# Mutations in a minibinder against a Desulfosporosinus DUF86 protein

The target was a DUF86 domain-containing protein from Desulfosporosinus. Its binding site was mostly helical, with hydrophobic side chains lying among glutamines and charged residues.

Target sequence: MVNRTKVERQLELIKEYLEFLQEIQTLPEDEFSATKRNFHSAERCLQLVIECLINIGNHIISDQSLRAPKDYADIFKVLAENCILLTEDALTLKQMVQFRNRLVHVYWDIEPKVLWQIIREELGDIERCARNLAKYAQNH

Starting binder, 66 residues in three helices: SAERLHKALRLLLLFIPYFPKNEDAEDTIAFLEEAVEEAGDDERARELLRRVEELNERVKRERAAQ

Predicted structure:
Amino acid sequence: MVNRTKVERQLELIKEYLEFLQEIQTLPEDEFSATKRNFHSAERCLQLVIECLINIGNHIISDQSLRAPKDYADIFKVLAENCILLTEDALTLKQMVQFRNRLVHVYWDIEPKVLWQIIREELGDIERCARNLAKYAQNH
Amino acid sequence: SAERLHKALRLLLLFIPYFPKNEDAEDTIAFLEEAVEEAGDDERARELLRRVEELNERVKRERAAQ
């Protein structure tokens, strides 16, 4: 049985980070890029959201004795194999993990425009994935 | 759906330069190639896929030259 308290803690963190990123979504690109606080905070919040999804995914895989993932990106493939995520969502999250792996290496060569565009285009998918994982954890 | 396929292709165009390894993109490109073929008459998806493949090859060439 999935430990709902641990999953719920991760979901609360995702909600907090997504609320901040949604505020950033309202900014024009030039205003976002000009403000280091917004750029660095958004980068960190996005990284932390992805880590929360990894933690939830790992917890579900372990609790339900699913196939052991080869790496963090494979977590979401395992979840799609078990119909917990749509295949398209698992692909998006895989790409997000691969992008996050770059962020963790303290590389500040990511252009603000790219980060701004990710924030504008991907938060809906992330929120949907989080809701699907929460629903699964409630029912299993 | 066509919109999700187009979005997945646009996202890959955005991420390819930032993936740590060349092979990070290859599984996703292969999956999307099959999805575009299955979509049939979706000219937008075929154009996006062409751009993805060109970008991936360019990134691979640039990394090999370093």

Binder helix 1 lay against target Q95, F99 and V114, while helix 2 reached target L91 and K94. All structures and binding outcomes described here were predicted by a model, not measured. Each trial mutated the parent sequence, meaning the best design up to that point.

## Trial 1: D24H

Binder D24, in helix 2, rested against target Q98 and hydrogen-bonded to it through its backbone. The calculation disfavored histidine here. The variant could not be placed reliably on the target, perhaps because the ring fitted poorly beside Q98.

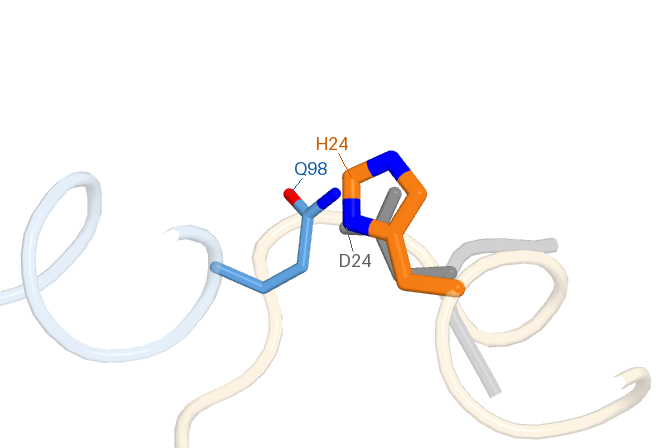
D24H beside target Q98, with the old side chain in gray, the new one in orange and target residues in blue. Throughout, dashed lines are the polar contacts of just the one model drawn; the discussion ignores those that don't recur across predictions.

## Trial 2: F19N

Asparagine replaced binder F19, a loop residue lying against target Q95 and Q98. This mutation was disfavored, and no dependable binding arrangement emerged. A small amide probably could not reproduce the packing of the phenyl ring.

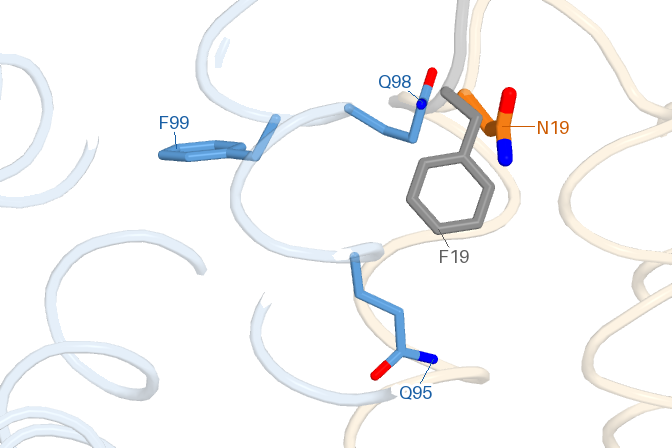
F19N with target Q95, Q98 and F99.

## Trial 3: R51Q

Binder R51, in helix 3, had no lasting contact with the target. The calculation was indifferent to glutamine, and the mutation was not kept. Q51 was similarly unengaged, which plausibly explained the result. Elsewhere, binder R4 gained a salt bridge to target E88, and binder T28 lost contact with target Q95.

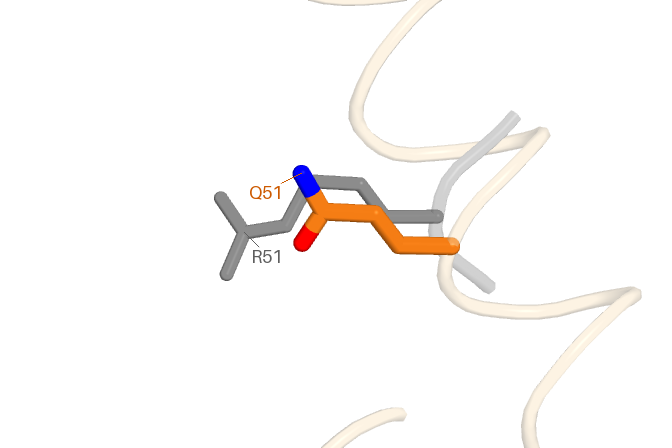
R51Q, with no target residue near enough to draw.

## Trial 4: Y18M and L32F

Binder Y18, in helix 1, touched target F99, I110 and V114, whereas binder L32, in helix 2, made no consistent target contact. The pair of mutations was strongly favored by the calculation and entered the parent sequence.

M18 kept the tyrosine's partners and added packing and a backbone hydrogen bond with target R102. F32 reached target L91 and Q95. The backbones of binder A8 and L12 gained hydrogen bonds to Q95, and that of binder S1 to target E88. Meanwhile, binder F19 and T28 lost their packing against Q95, and binder D24 its hydrogen bond to target Q98. The larger ring at position 32 may have filled a gap, but this trial could not apportion the credit.

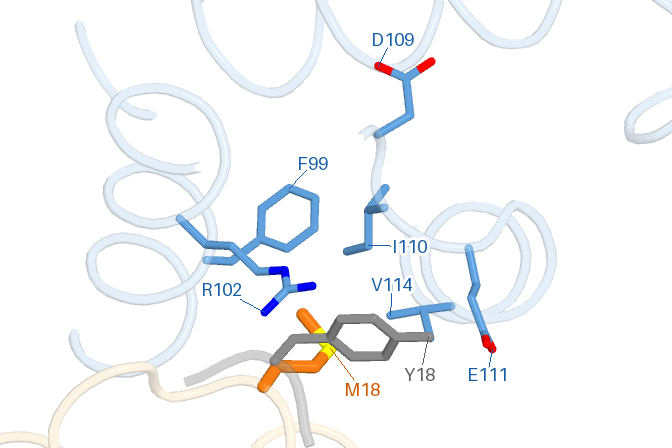
Y18M near target F99, R102, I110 and V114.

## Trial 5: A8T and D27R

The backbone of binder A8, in helix 1, hydrogen-bonded to target Q95, and binder D27, in helix 2, formed a salt bridge with target K94. Together the mutations were strongly disfavored, leaving the binder's placement uncertain. Arginine could have repelled K94, or branched threonine could have crowded the approach to Q95.

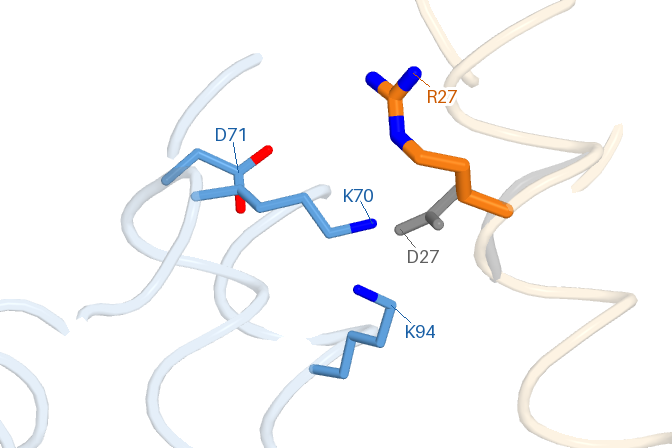
D27R overlaid on the parent sequence's pose, with target K70, D71 and K94.

## Trial 6: F31K

From helix 2, binder F31 lay across target K77, T87, A90, L91 and K94. The calculation heavily disfavored lysine and gave no convincing complex. The mutation probably removed a broad nonpolar contact while bringing positive charge close to the target's lysines.

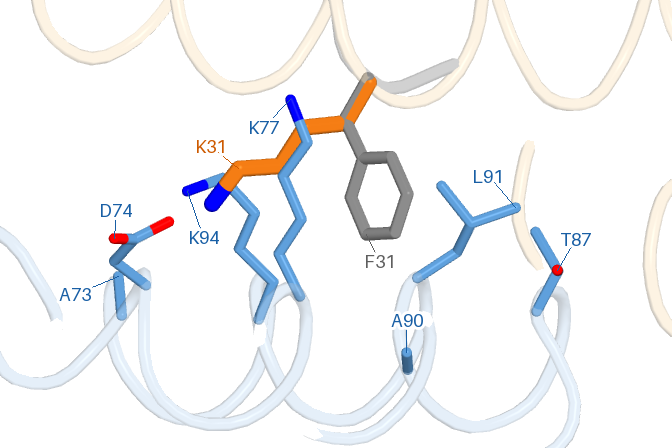
F31K overlaid on the parent sequence's pose, near target K77, T87, A90, L91 and K94.

## Trial 7: L14H

Histidine replaced binder L14, which leaned on target Q117 from helix 1. It was disfavored by a wide margin, although H14 touched target V114 and hydrogen-bonded to Q117. Binder M18 also exchanged its packing against target R102 for target W108. These contacts did not clearly explain the result, though a new hydrogen bond may not repay the cost of removing water from a polar ring.

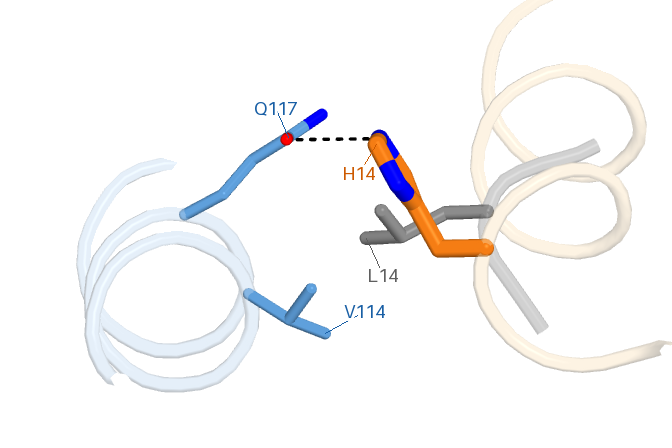
L14H with target V114 and Q117.

## Trial 8: R4D

Binder R4, early in helix 1, touched target E88 and sat near the like charge of target R128. Reversing its charge with aspartate was strongly disfavored, and the model found no reliable placement. Any relief near R128 was probably outweighed by repulsion from target E88, D89 and D125.

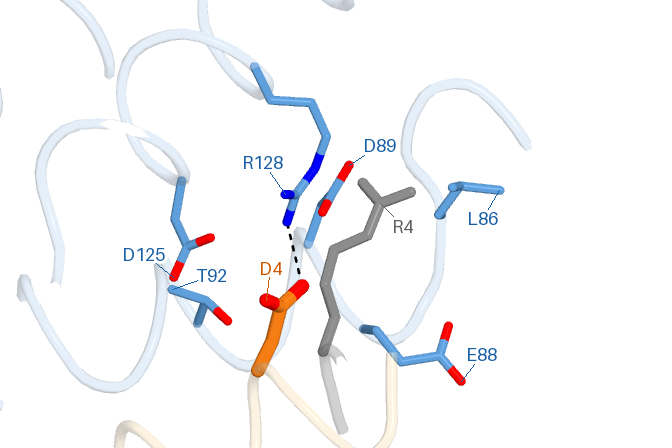
R4D near target E88, D89, D125 and R128.

## Trial 9: L12I

In helix 1, binder L12 met target Q95 through both packing and a backbone hydrogen bond. Its isomer isoleucine was sharply disfavored by the calculation. The complex was left poorly defined. Branching next to the backbone may have disturbed the helix or its close fit against Q95.

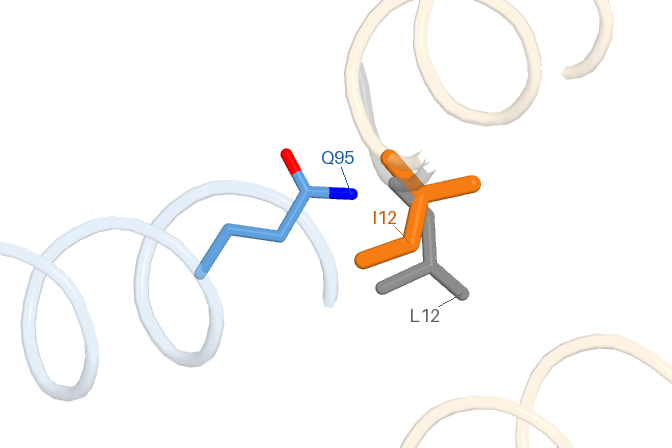
L12I beside target Q95.

## Trial 10: T28Y

Binder T28, in helix 2, only grazed target K94, Q95 and Q98. The calculation strongly disfavored tyrosine, and no trustworthy pose resulted. Light contact need not mean spare room, and the large ring may not have fitted.

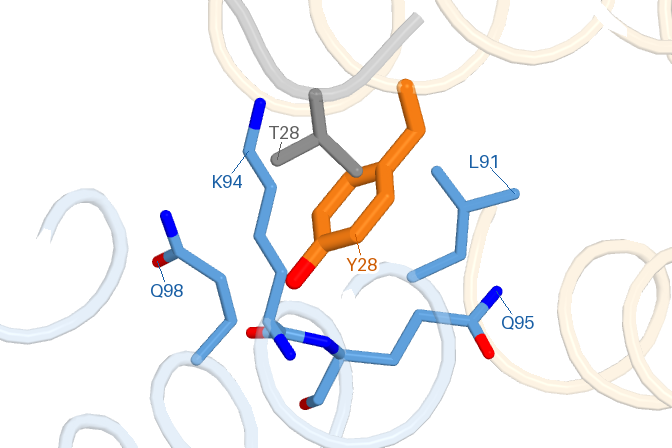
T28Y with target L91, K94, Q95 and Q98.

## Trial 11: L14Q

Binder L14, still resting on target Q117, was changed to glutamine. This variant was heavily disfavored, and its contacts could not be assigned with confidence. Taken with histidine, the result suggested that polar side chains were poor substitutes for leucine here.

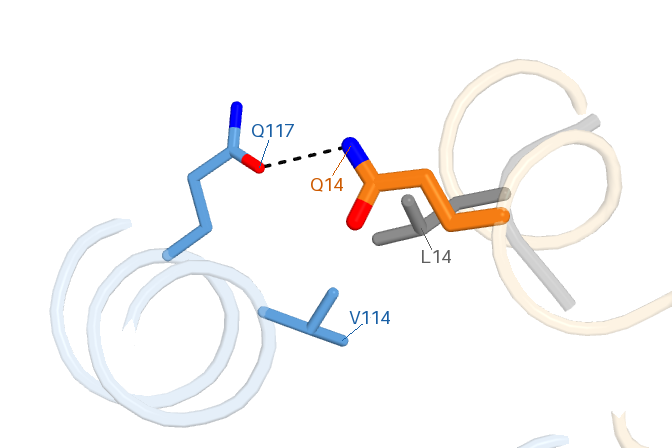
L14Q with target V114 and Q117.

## Trial 12: L14F and F31S

These mutations altered binder L14, next to target Q117, and binder F31, on the patch around target A90 and L91. The combination was strongly disfavored and yielded no settled binding geometry. Serine probably left the patch uncovered, and phenylalanine may have been too bulky at position 14, but neither was tested alone.

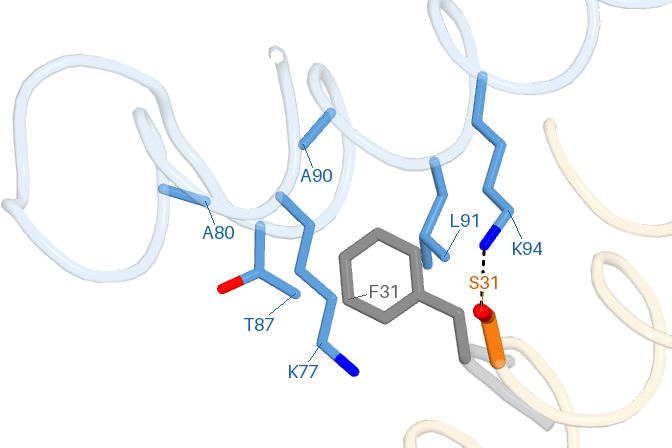
F31S with target K77, A80, T87, A90, L91 and K94.

## Trial 13: L12Y and F31L

Binder L12 contacted target Q95, while binder F31 spanned target K77, T87, A90, L91 and K94. The calculation disfavored changing them to tyrosine and leucine.

Y12 preserved the packing and backbone hydrogen bond with Q95, but L31 reached only T87 and L91. Binder F32 lost contact with Q95, and binder E34 lost a salt bridge to K77. Binder R4 gained a salt bridge to target E88 and contact with target D125, and binder F19 touched target R102. Reduced coverage at position 31 was a plausible cause, though the tyrosine could also have contributed.

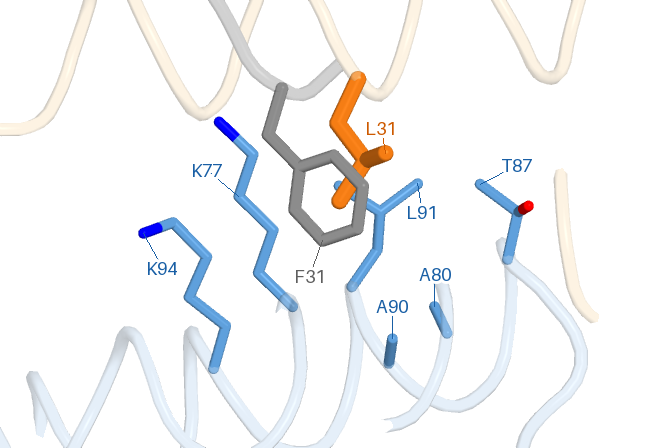
F31L with target K77, A80, T87, A90, L91 and K94.

## Trial 14: R4Y

Tyrosine took the place of binder R4, which lay against target E88 and near target R128. The mutation was strongly disfavored, with no clear docking arrangement. Like aspartate, tyrosine removed a positive charge that probably suited this mostly acidic neighborhood.

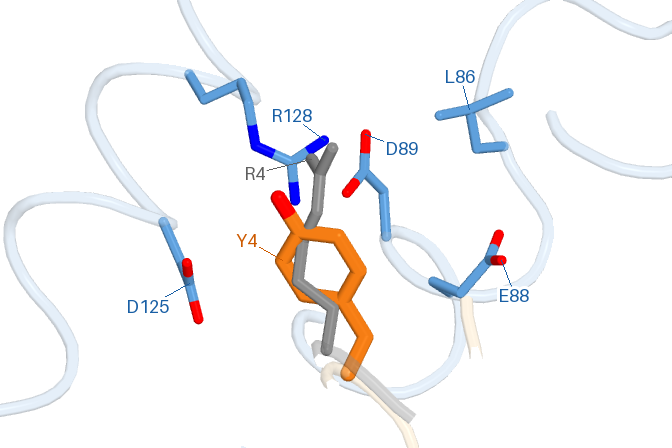
R4Y near target E88, D89, D125 and R128.

## Trial 15: R4D and F32S

In the parent sequence, binder R4 touched target E88, and binder F32 touched target L91 and Q95. The double mutation was disfavored by a large margin.

D4 formed a salt bridge with target R128 but sat close to the negative charges of target E88, D89 and D125. S32 retained only L91. Binder A8, D24 and T28 gained contacts, while binder K7 and L14 lost packing against target E121 and Q117, respectively. Charge repulsion was a likely cause. Because R4D alone had been strongly disfavored, the effect of serine remained unclear.

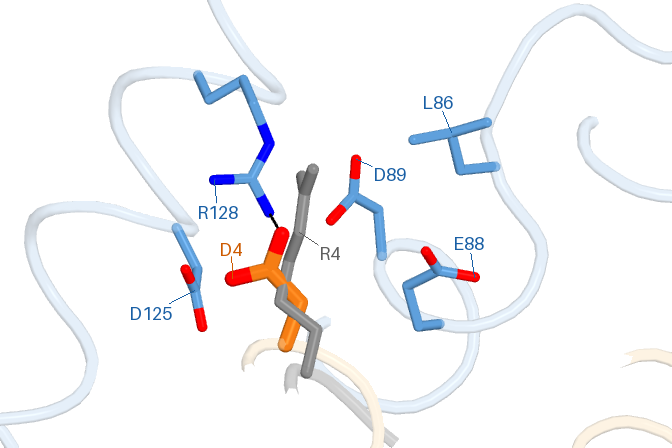
R4D with target L86, E88, D89, D125 and R128.

## Trial 16: F15I

Binder F15, in helix 1, nestled among target Q95, F99, V114 and I118. The calculation strongly favored isoleucine, which joined M18 and F32 in the parent sequence.

I15 touched only Q95 and F99, and binder F19 regained its contact with Q95. A smaller hydrophobic side chain may have let the helix and the following loop sit more comfortably, though the contacts alone did not account for so large a gain.

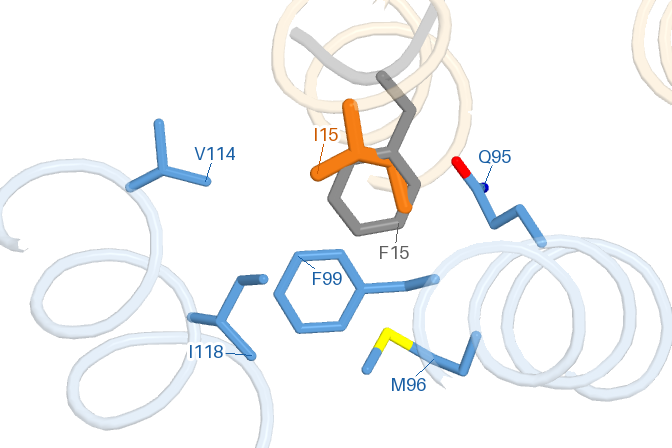
F15I with target Q95, M96, F99, V114 and I118.

## Trial 17: F19Y

This mutation added a hydroxyl to binder F19, whose ring lay against target Q95 and Q98. It was strongly disfavored by the calculation. Y19 kept Q98 but lost Q95, suggesting that the hydroxyl lacked either room or a suitable partner.

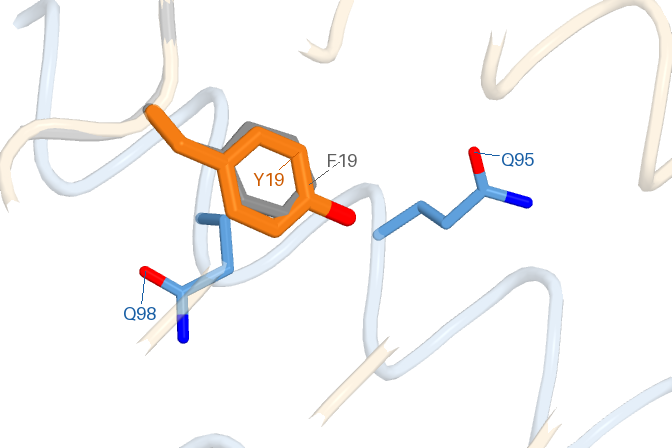
F19Y with target Q95 and Q98.

## Trial 18: F19N

Asparagine again replaced binder F19 at target Q95 and Q98, now in a parent sequence carrying I15, M18 and F32. The calculation heavily disfavored it and could not position the binder reliably. All the variants at this position were consistent with a preference for a wholly nonpolar ring.

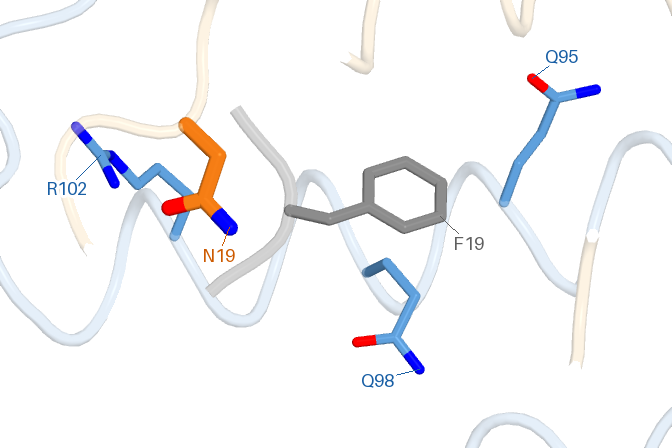
F19N overlaid on the parent sequence's pose, with target Q95, Q98 and R102.

## Trial 19: M18Y

Binder M18, by now touching target F99 and V114, was returned to tyrosine. The reversion was favored by the calculation and was kept.

Y18 retained those partners and also packed against target R102 and I110. Its backbone hydrogen-bonded to R102 and its side chain to the backbone of target E111, while binder I15 gained contact with target I118. The ring probably covered this surface better, and its hydroxyl supplied a bond that methionine could not. This pointed to L32F as the likelier source of the gain in trial 4, although position 15 had changed in between.

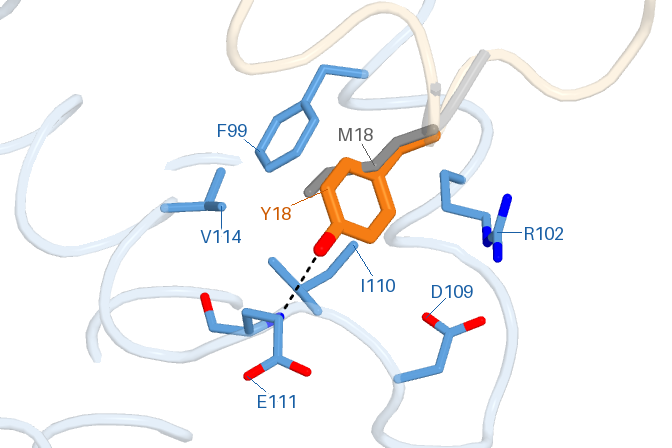
M18Y near target F99, R102, I110, E111 and V114.

## The design with F15I and L32F

The best design came from trial 19. It differed from the start only by F15I and L32F, was strongly favored over it, and had a confidently predicted interface.

Final sequence: SAERLHKALRLLLLIIPYFPKNEDAEDTIAFFEEAVEEAGDDERARELLRRVEELNERVKRERAAQ

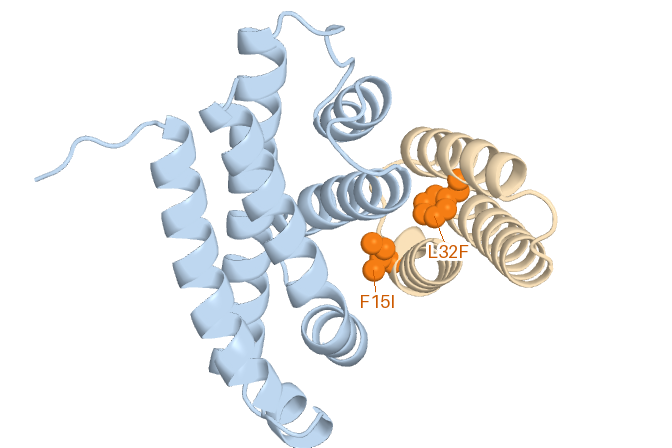
The final complex, with the target in pale blue, the binder in pale orange and the side chains of binder I15 and F32 as orange spheres.

## What the predictions favored against this target

The predictions favored closely fitted hydrophobic side chains around target Q95, supplied by binder L11, L12, I15, F19 and F32, with backbone hydrogen bonds from binder A8 and L12. Shape appeared to matter more than bulk: isoleucine was preferred to phenylalanine at binder position 15, yet leucine was preferred to isoleucine at 12.

Around that center, the favored binder placed leucine at 14 against target V114 and Q117, tyrosine at 18 between target F99 and the loop carrying E111, and phenylalanine at 31 across the patch around target L91. At the edges, arginine was preferred at binder position 4 despite nearby target R128. Binder K7 paired with target D125, binder D27 with target K70 and K94, and binder E34 with target K77, although none of these salt bridges was tested in isolation.

The predictions argued against polar replacements at binder positions 14, 19 and 31, aspartate or tyrosine at 4, histidine at 24 and tyrosine at 28. An added hydrogen bond or salt bridge was not by itself enough to improve predicted binding.